# Mutational analysis of a minibinder against a DUF2185 protein

The target is a DUF2185 domain-containing protein from Persicirhabdus sediminis.

Target sequence: MMINNPNYLFPQAENTACYTSKHIIEDGKPILHVVHDEDGEWQFMGDQECDVEDARIVTMGQIVQLDPSVNGLYEMPSGIGAFRESVGGEWKPYKLQ

Starting minibinder: MKKKTPLSEKGRNWEGYPSMSSYPAKNKKLQKNYKKISALFRILRKEIKKDGLKLSDLSPKERQKFLKKAKKILKKLEKKKKQ

Every structure and change in binding described here is a computational prediction, not an experimental observation.

## 1. Y34A/K36M

With Y34A/K36M the design ranks better and becomes the template. Both mutations lie in the binder's first helix. Tyr34 rests against target His33, Val35 and Leu96, whereas the small Ala34 makes a backbone hydrogen bond to target Gln43. Met36 trades a salt bridge with target Asp51 for packing along Cys50, Asp51 and Val52. Less bulk at 34 and a nonpolar chain at 36 may seat the helix better, although their contributions cannot be separated.

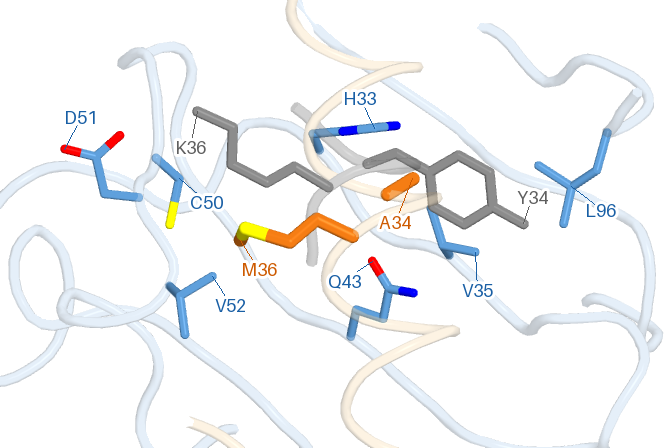
Y34A/K36M near target His33, Val35, Gln43 and Cys50 to Val52, with old side chains gray, new ones orange and target residues blue. Throughout, dashed lines are the polar contacts of just the one model drawn; the discussion ignores those that don't recur across predictions.

## 2. Y17D/Q64L

Y17D/Q64L leaves computed binding about level, and the template stands. In the binder's long N-terminal loop, Asp17 lies against target Pro93 just as the tyrosine does. In the second helix, Leu64 cannot reproduce the glutamine's hydrogen bond to the backbone of target Ile57. Neither the ring nor that bond appears essential here, though new contacts from binder Arg12 and Met20 could mask a cost.

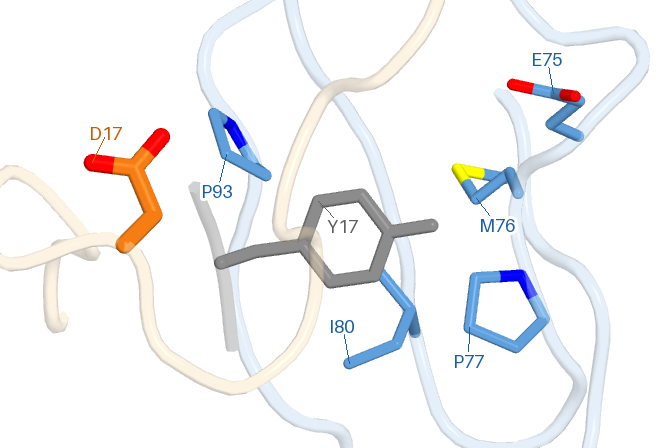
Y17D beside target Ile80 and Pro93.

## 3. A34V/F41Y

The A34V/F41Y variant ranks about the same as the template and is not adopted. Val34 keeps the backbone bond to target Gln43 and reaches Val35. Further along the first helix, Tyr41 stays against target Tyr19 and Glu41 and adds hydrogen bonds to Asp37 and Asp39. Binder Ser38 meanwhile loses its own bond to Asp37, so the new polar contacts may amount only to an exchange.

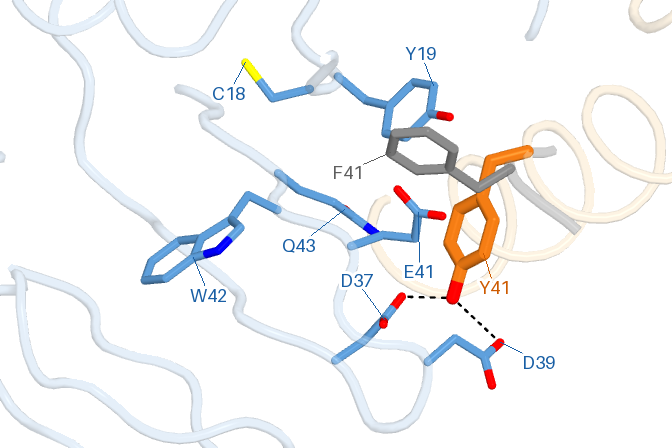
F41Y among target Cys18, Tyr19, Asp37, Asp39 and Glu41.

## 4. W14Y/I37F

Computed binding hardly moves with W14Y/I37F, so the template is retained. Trp14, in the binder's loop, covers target Glu75, Met76 and Pro93, while Tyr14 finds no stable partner. In the first helix, Phe37 preserves the isoleucine's packing on target Tyr19, Gln43 and Met45 and extends it to Cys50 and Ala55. A gain at one site may offset a loss at the other.

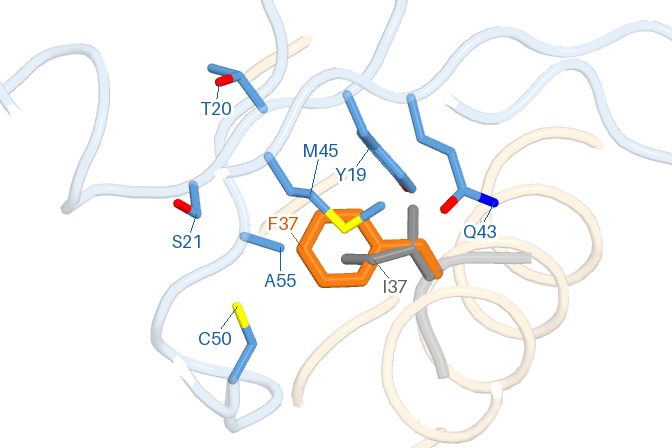
I37F with target Tyr19, Gln43, Met45, Cys50 and Ala55.

## 5. P6M/Y17F

P6M/Y17F makes no appreciable difference to the ranking and is set aside. Both positions are in the binder's N-terminal loop. Met6 loses the proline's contact with target Leu9, and Phe17 still lies on target Pro93. As with aspartate earlier, position 17 seems to manage without the tyrosine hydroxyl.

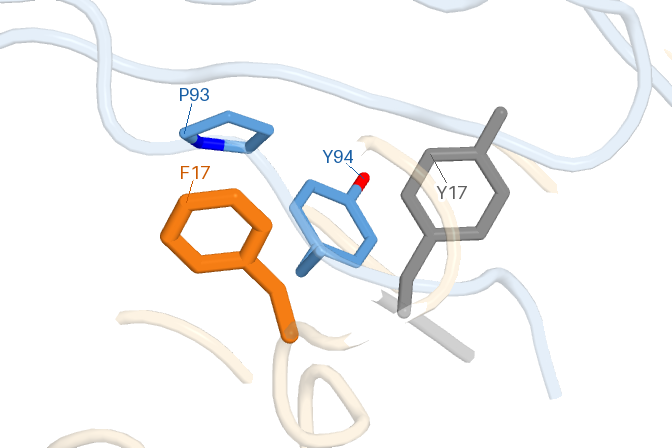
Y17F near target Pro93 and Tyr94, with the old binder superposed on the new pose.

## 6. L7V/K71L

Computed binding goes down with L7V/K71L, and the template stays. Binder Leu7 only grazes target Gly72 to Tyr74, and valine loses that touch. Lys71, in the second helix, packs against target Val52 and Ala55 and donates hydrogen bonds to the backbones of Glu53 and Ala55. Leucine has no side-chain donor and keeps only Val52, which is the likelier source of the decline.

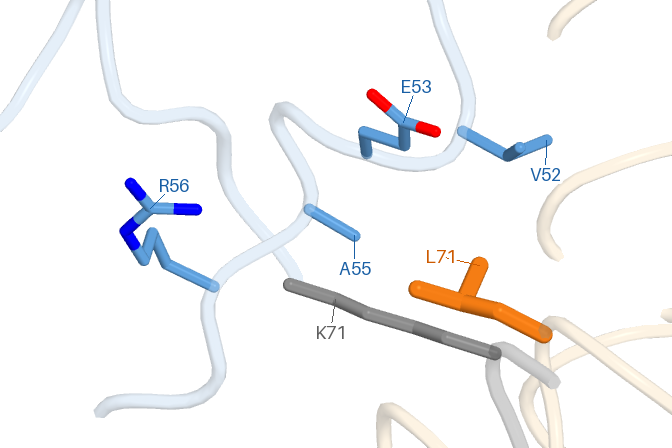
K71L facing target Val52, Glu53, Ala55 and Arg56.

## 7. A34N/K71R

A34N/K71R ranks worse than the template and is dropped. Binder Asn34 loses the backbone bond to target Gln43 and merely brushes His33. Arg71 bonds to the backbones of target Val52 and Ala55 and forms a salt bridge with Glu53, while remaining near the like-charged Arg56. Binder Ile37 and Leu40 both leave target Tyr19, suggesting that the first helix sits less well, though either mutation could be responsible.

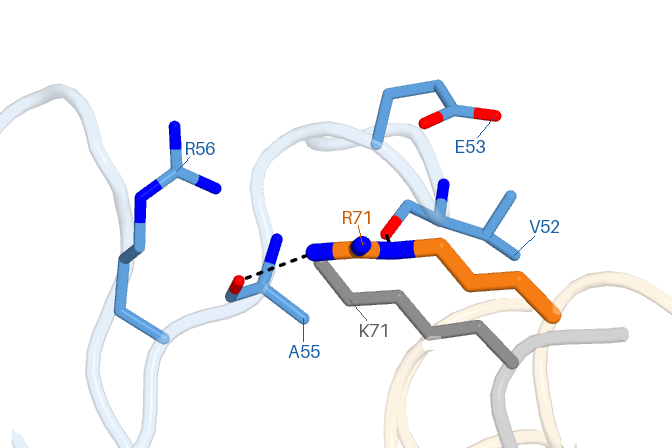
K71R facing target Val52, Glu53, Ala55 and Arg56.

## 8. L30Y/N33H

Computed binding goes up with L30Y/N33H, and this design becomes the template. Early in the first helix, Tyr30 retains the leucine's packing on target His33, Asp47 and Phe83 and adds a hydrogen bond to Asp47. The binder's new His33 gives up a bond to the backbone of target Gln48, keeps one to Cys50 and lies against Glu49. Binder Lys26 also gains a salt bridge with Asp47. Rings that can both pack and donate hydrogen bonds plausibly suit this acidic loop, but neither mutation is tested alone.

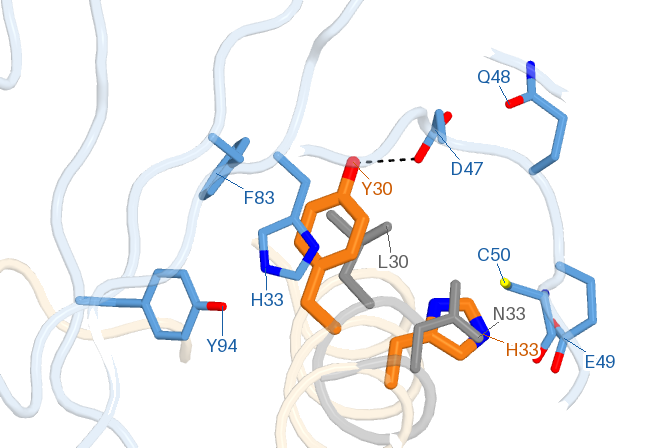
L30Y/N33H against target His33, Asp47 to Cys50 and Phe83.

## 9. L7W/K29F

The L7W/K29F design ranks worse, leaving the template in place. Trp7 makes no lasting contact from the binder's loop. In the first helix, Phe29 lies along target Asp47 to Glu49 but forfeits the lysine's salt bridge and backbone hydrogen bond to Asp47. Binder Lys26 and Tyr30 lose their polar links to Asp47 too, so a nonpolar ring seems a poor substitute for positive charge here.

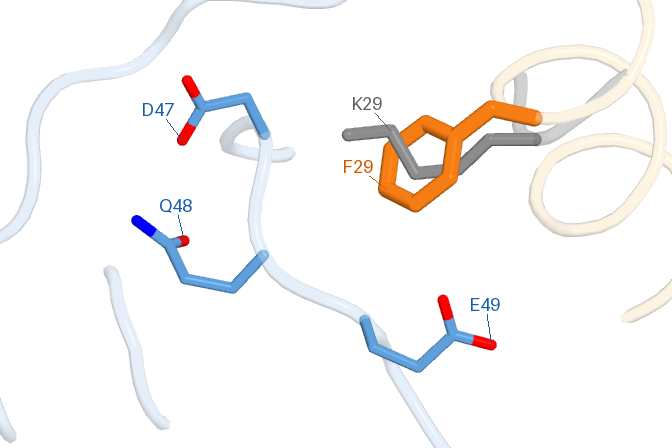
K29F alongside target Asp47, Gln48 and Glu49.

## 10. L7W/S56N

Paired as L7W/S56N, the mutations lower computed binding and are not kept. This time binder Trp7 settles on target Leu73, Glu75 and Met76, while Asn56, between the helices, skims target Asn15 and Ala17. Binder Gln31, however, loses its hold on target Tyr94, Lys95 and Gln97. That indirect loss may outweigh the added packing.

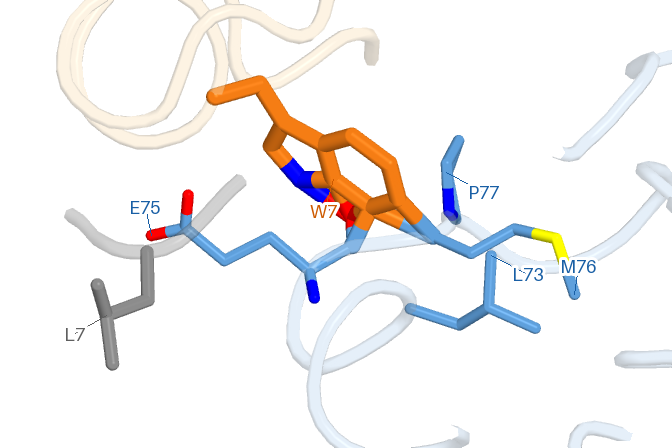
L7W near target Leu73, Glu75, Met76 and Pro77, with the old binder overlaid on the new pose.

## 11. W14F/S56N

W14F/S56N also ranks below the template and is discarded. Binder Trp14 spans target Leu73, Glu75 to Pro77, Ile80 and Pro93, whereas the smaller phenylalanine reaches only Pro77, Ser78 and Ile80. Asn56 has no steady partner, and binder Gln31 slips from target Tyr94 and Lys95. Reduced coverage may matter, but W14Y is tolerated alongside I37F and S56N features in another decline, so the cause is uncertain.

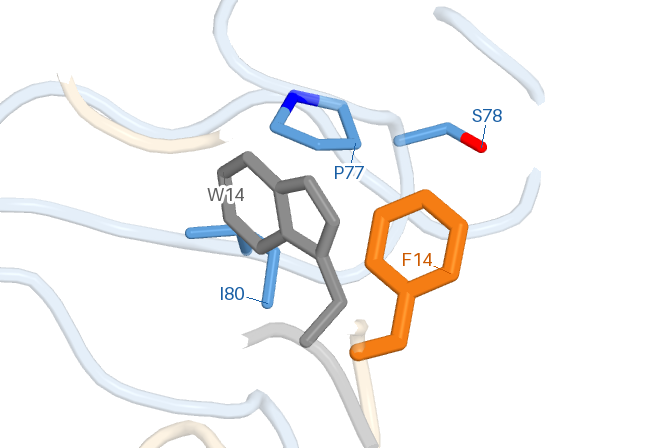
W14F by target Pro77, Ser78 and Ile80, with the old binder superposed on the new pose.

## 12. Y23W/R63P

Computed binding falls sharply with Y23W/R63P, and the template is unchanged. In the binder's loop, Trp23 meets the same target residues as the tyrosine, Phe83 and Lys92. Pro63 largely loses the arginine's packing on target Ile57. These contact changes are too small to explain the drop. Proline lacks a backbone amide hydrogen and may disturb the second helix.

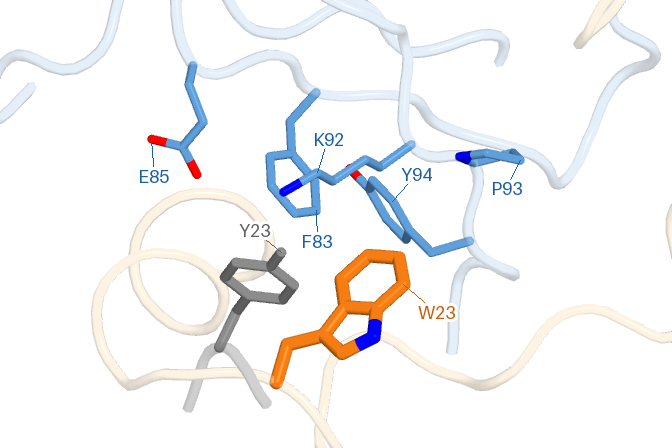
Y23W beside target Phe83 and Lys92.

## 13. Y30F/R45I

With Y30F/R45I the design ranks worse and is not carried forward. Binder Phe30 packs as the tyrosine does but cannot hydrogen bond to target Asp47, and binder Lys26 loses its salt bridge there. Ile45, later in the first helix, gives up the salt bridge with target Glu41 and contacts nothing in return. Each mutation removes a partner for a carboxylate, so either could contribute.

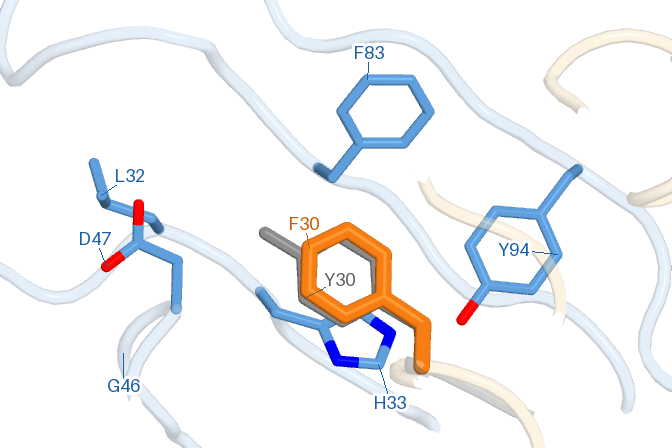
Y30F among target His33, Asp47 and Phe83.

## 14. M36Q/Q64L

M36Q/Q64L ranks far worse, and the template holds. Binder Met36 lies along target Cys50, Asp51 and Val52, but the more polar glutamine retains only Val52. Leu64 again loses the bond to the backbone of target Ile57, and binder Lys26 and Lys32 lose salt bridges to target Asp47 and Glu49. Because Q64L is tolerated in round 2, suspicion falls on M36Q, although that round uses a different template and accompanying mutation.

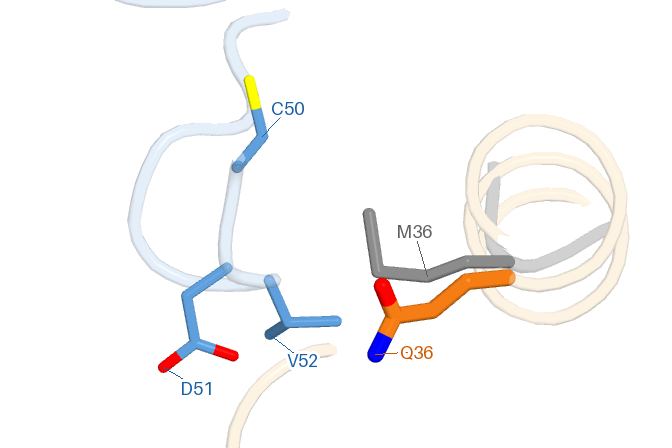
M36Q next to target Cys50, Asp51 and Val52.

## 15. A34G/K71V

A34G/K71V brings computed binding down and is rejected. Binder Gly34 keeps the backbone bond to target Gln43 but has no methyl group to rest on Val35, and glycine tends to weaken helices. Val71, like leucine before it, contacts only target Val52 and loses the backbone bonds to Glu53 and Ala55. The binder also shifts on the target, perhaps because both helices lose support.

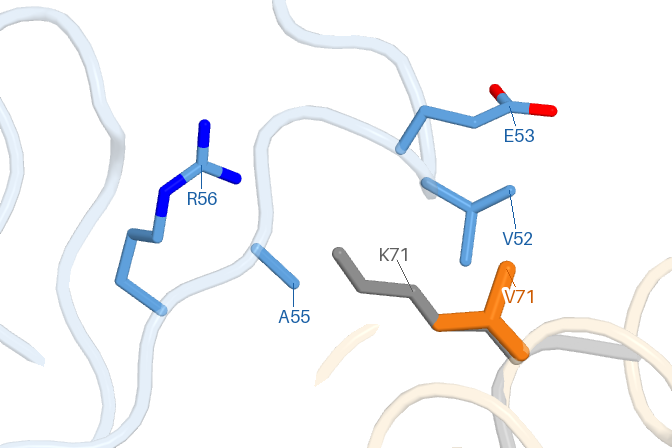
K71V facing target Val52, Glu53, Ala55 and Arg56.

## 16. L7F/E9P

The template outranks L7F/E9P and is retained. Both loop positions acquire contacts, Phe7 with target Leu73 and Trp91, and Pro9 with target Glu75. Yet binder Trp14 leaves Glu75, and Gln31 parts from target Tyr94 and Lys95. As in round 10, new packing near the binder's N-terminus may come at the expense of more useful contacts.

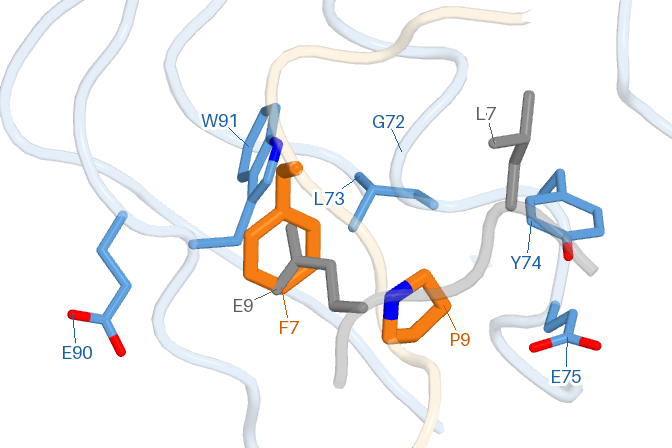
L7F/E9P near target Leu73, Glu75 and Trp91, with the old binder overlaid on the new pose.

## 17. Q31A/F41L

Computed binding declines with Q31A/F41L, so neither mutation is kept. Binder Gln31 packs on target Tyr94, Leu96 and Gln97 and hydrogen bonds to the backbones of Lys95 and Gln97, while alanine scarcely reaches Tyr94. Leu41 holds target Tyr19 and Glu41 but loses Cys18. The pose moves, consistent with a first helix loosened at separate points.

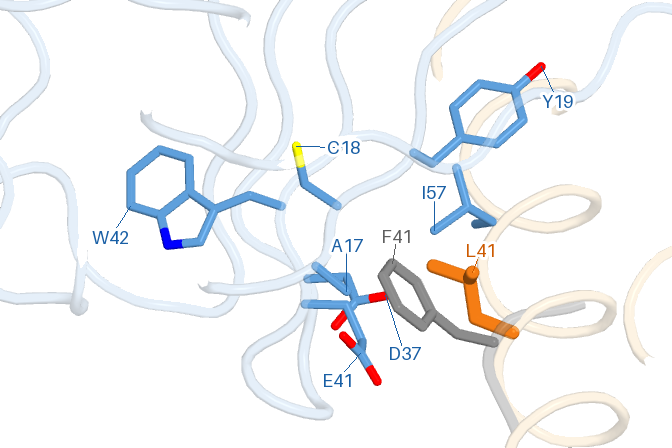
F41L among target Cys18, Tyr19 and Glu41.

## 18. S8D/Q31E

S8D/Q31E ranks worse and does not replace the template. Asp8, in the binder's loop, only just meets target Tyr74. Glu31 matches glutamine in size but loses its packing and hydrogen bonds, barely reaching target Gln97. A carboxylate cannot donate to backbone carbonyls, and added negative charge probably suits this acidic target poorly.

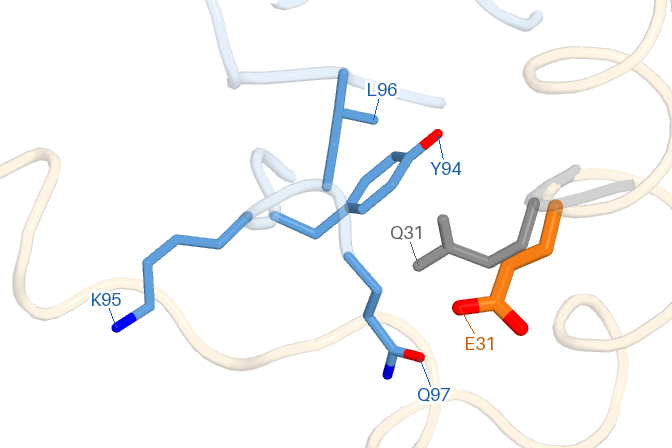
Q31E beside target Tyr94, Lys95, Leu96 and Gln97.

## 19. M20L/A34Q

M20L/A34Q lowers computed binding, and the template remains. Leu20, in the binder's loop, still packs on target Phe83 and Tyr94, and Gln34 preserves the contacts with target Val35 and Gln43. These direct contacts do not explain the result. Binder Gln31 does detach from target Tyr94 and Lys95, possibly because a longer side chain at 34 crowds its neighborhood.

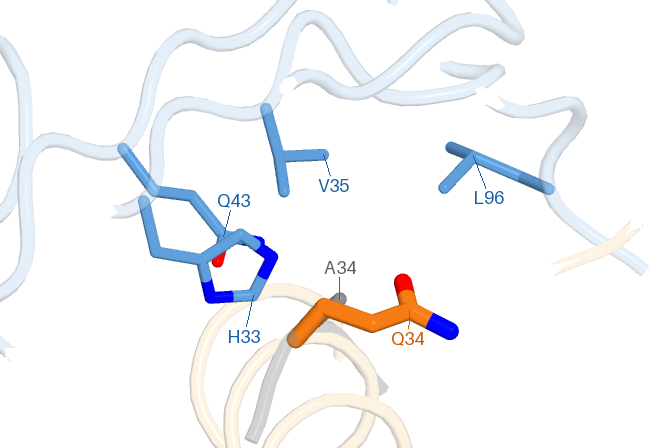
A34Q near target His33, Val35, Gln43 and Leu96.

## What the predictions favor

The best design is the template from round 8, carrying L30Y/N33H/Y34A/K36M. It ranks far better than the starting binder, and its interface is predicted with confidence.

Final sequence: MKKKTPLSEKGRNWEGYPSMSSYPAKNKKYQKHAKMISALFRILRKEIKKDGLKLSDLSPKERQKFLKKAKKILKKLEKKKKQ

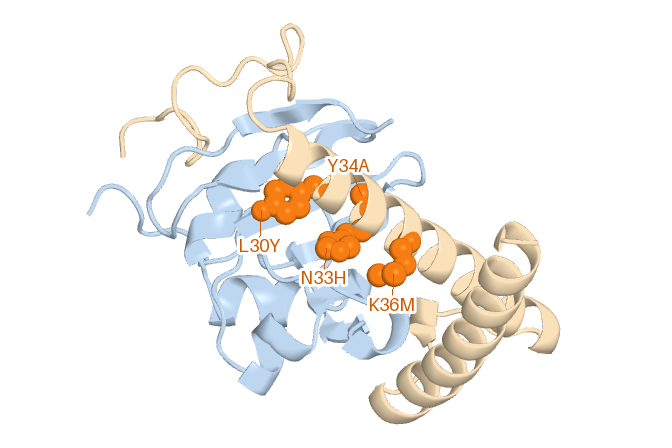
The final complex, with the target pale blue, the binder pale orange and side chains that differ from the start as orange spheres.

Because every round pairs mutations, preferences at single positions remain inferences. The binder's first helix carries most of the modelled interface. Facing the target's acidic loop from Asp47 to Asp51, the predictions favor lysines at 26, 29 and 32, hydrogen-bonding rings at 30 and 33, and methionine at 36. Position 31 suits glutamine, which bonds to the target's C-terminal backbone, and 34 suits alanine, with valine tolerated. Around target Tyr19, the models accept isoleucine or phenylalanine at 37 and phenylalanine or tyrosine at 41, with binder Arg45 pairing with target Glu41.

On the flanks, binder Lys71 offers the backbone of target Glu53 and Ala55 a donor, and no replacement tried there yields a design that ranks as well. Binder Trp14 gives broad coverage around target Met76 and Pro77, while position 17 is permissive.

The predictions argue against removing partners for the target's carboxylates, placing proline at 63, using glycine or a polar amide at 34, and enlarging position 7. Added contacts alone are a poor guide, since several lower-ranking designs gain them while loosening the hold of binder Gln31 or the network around target Asp47.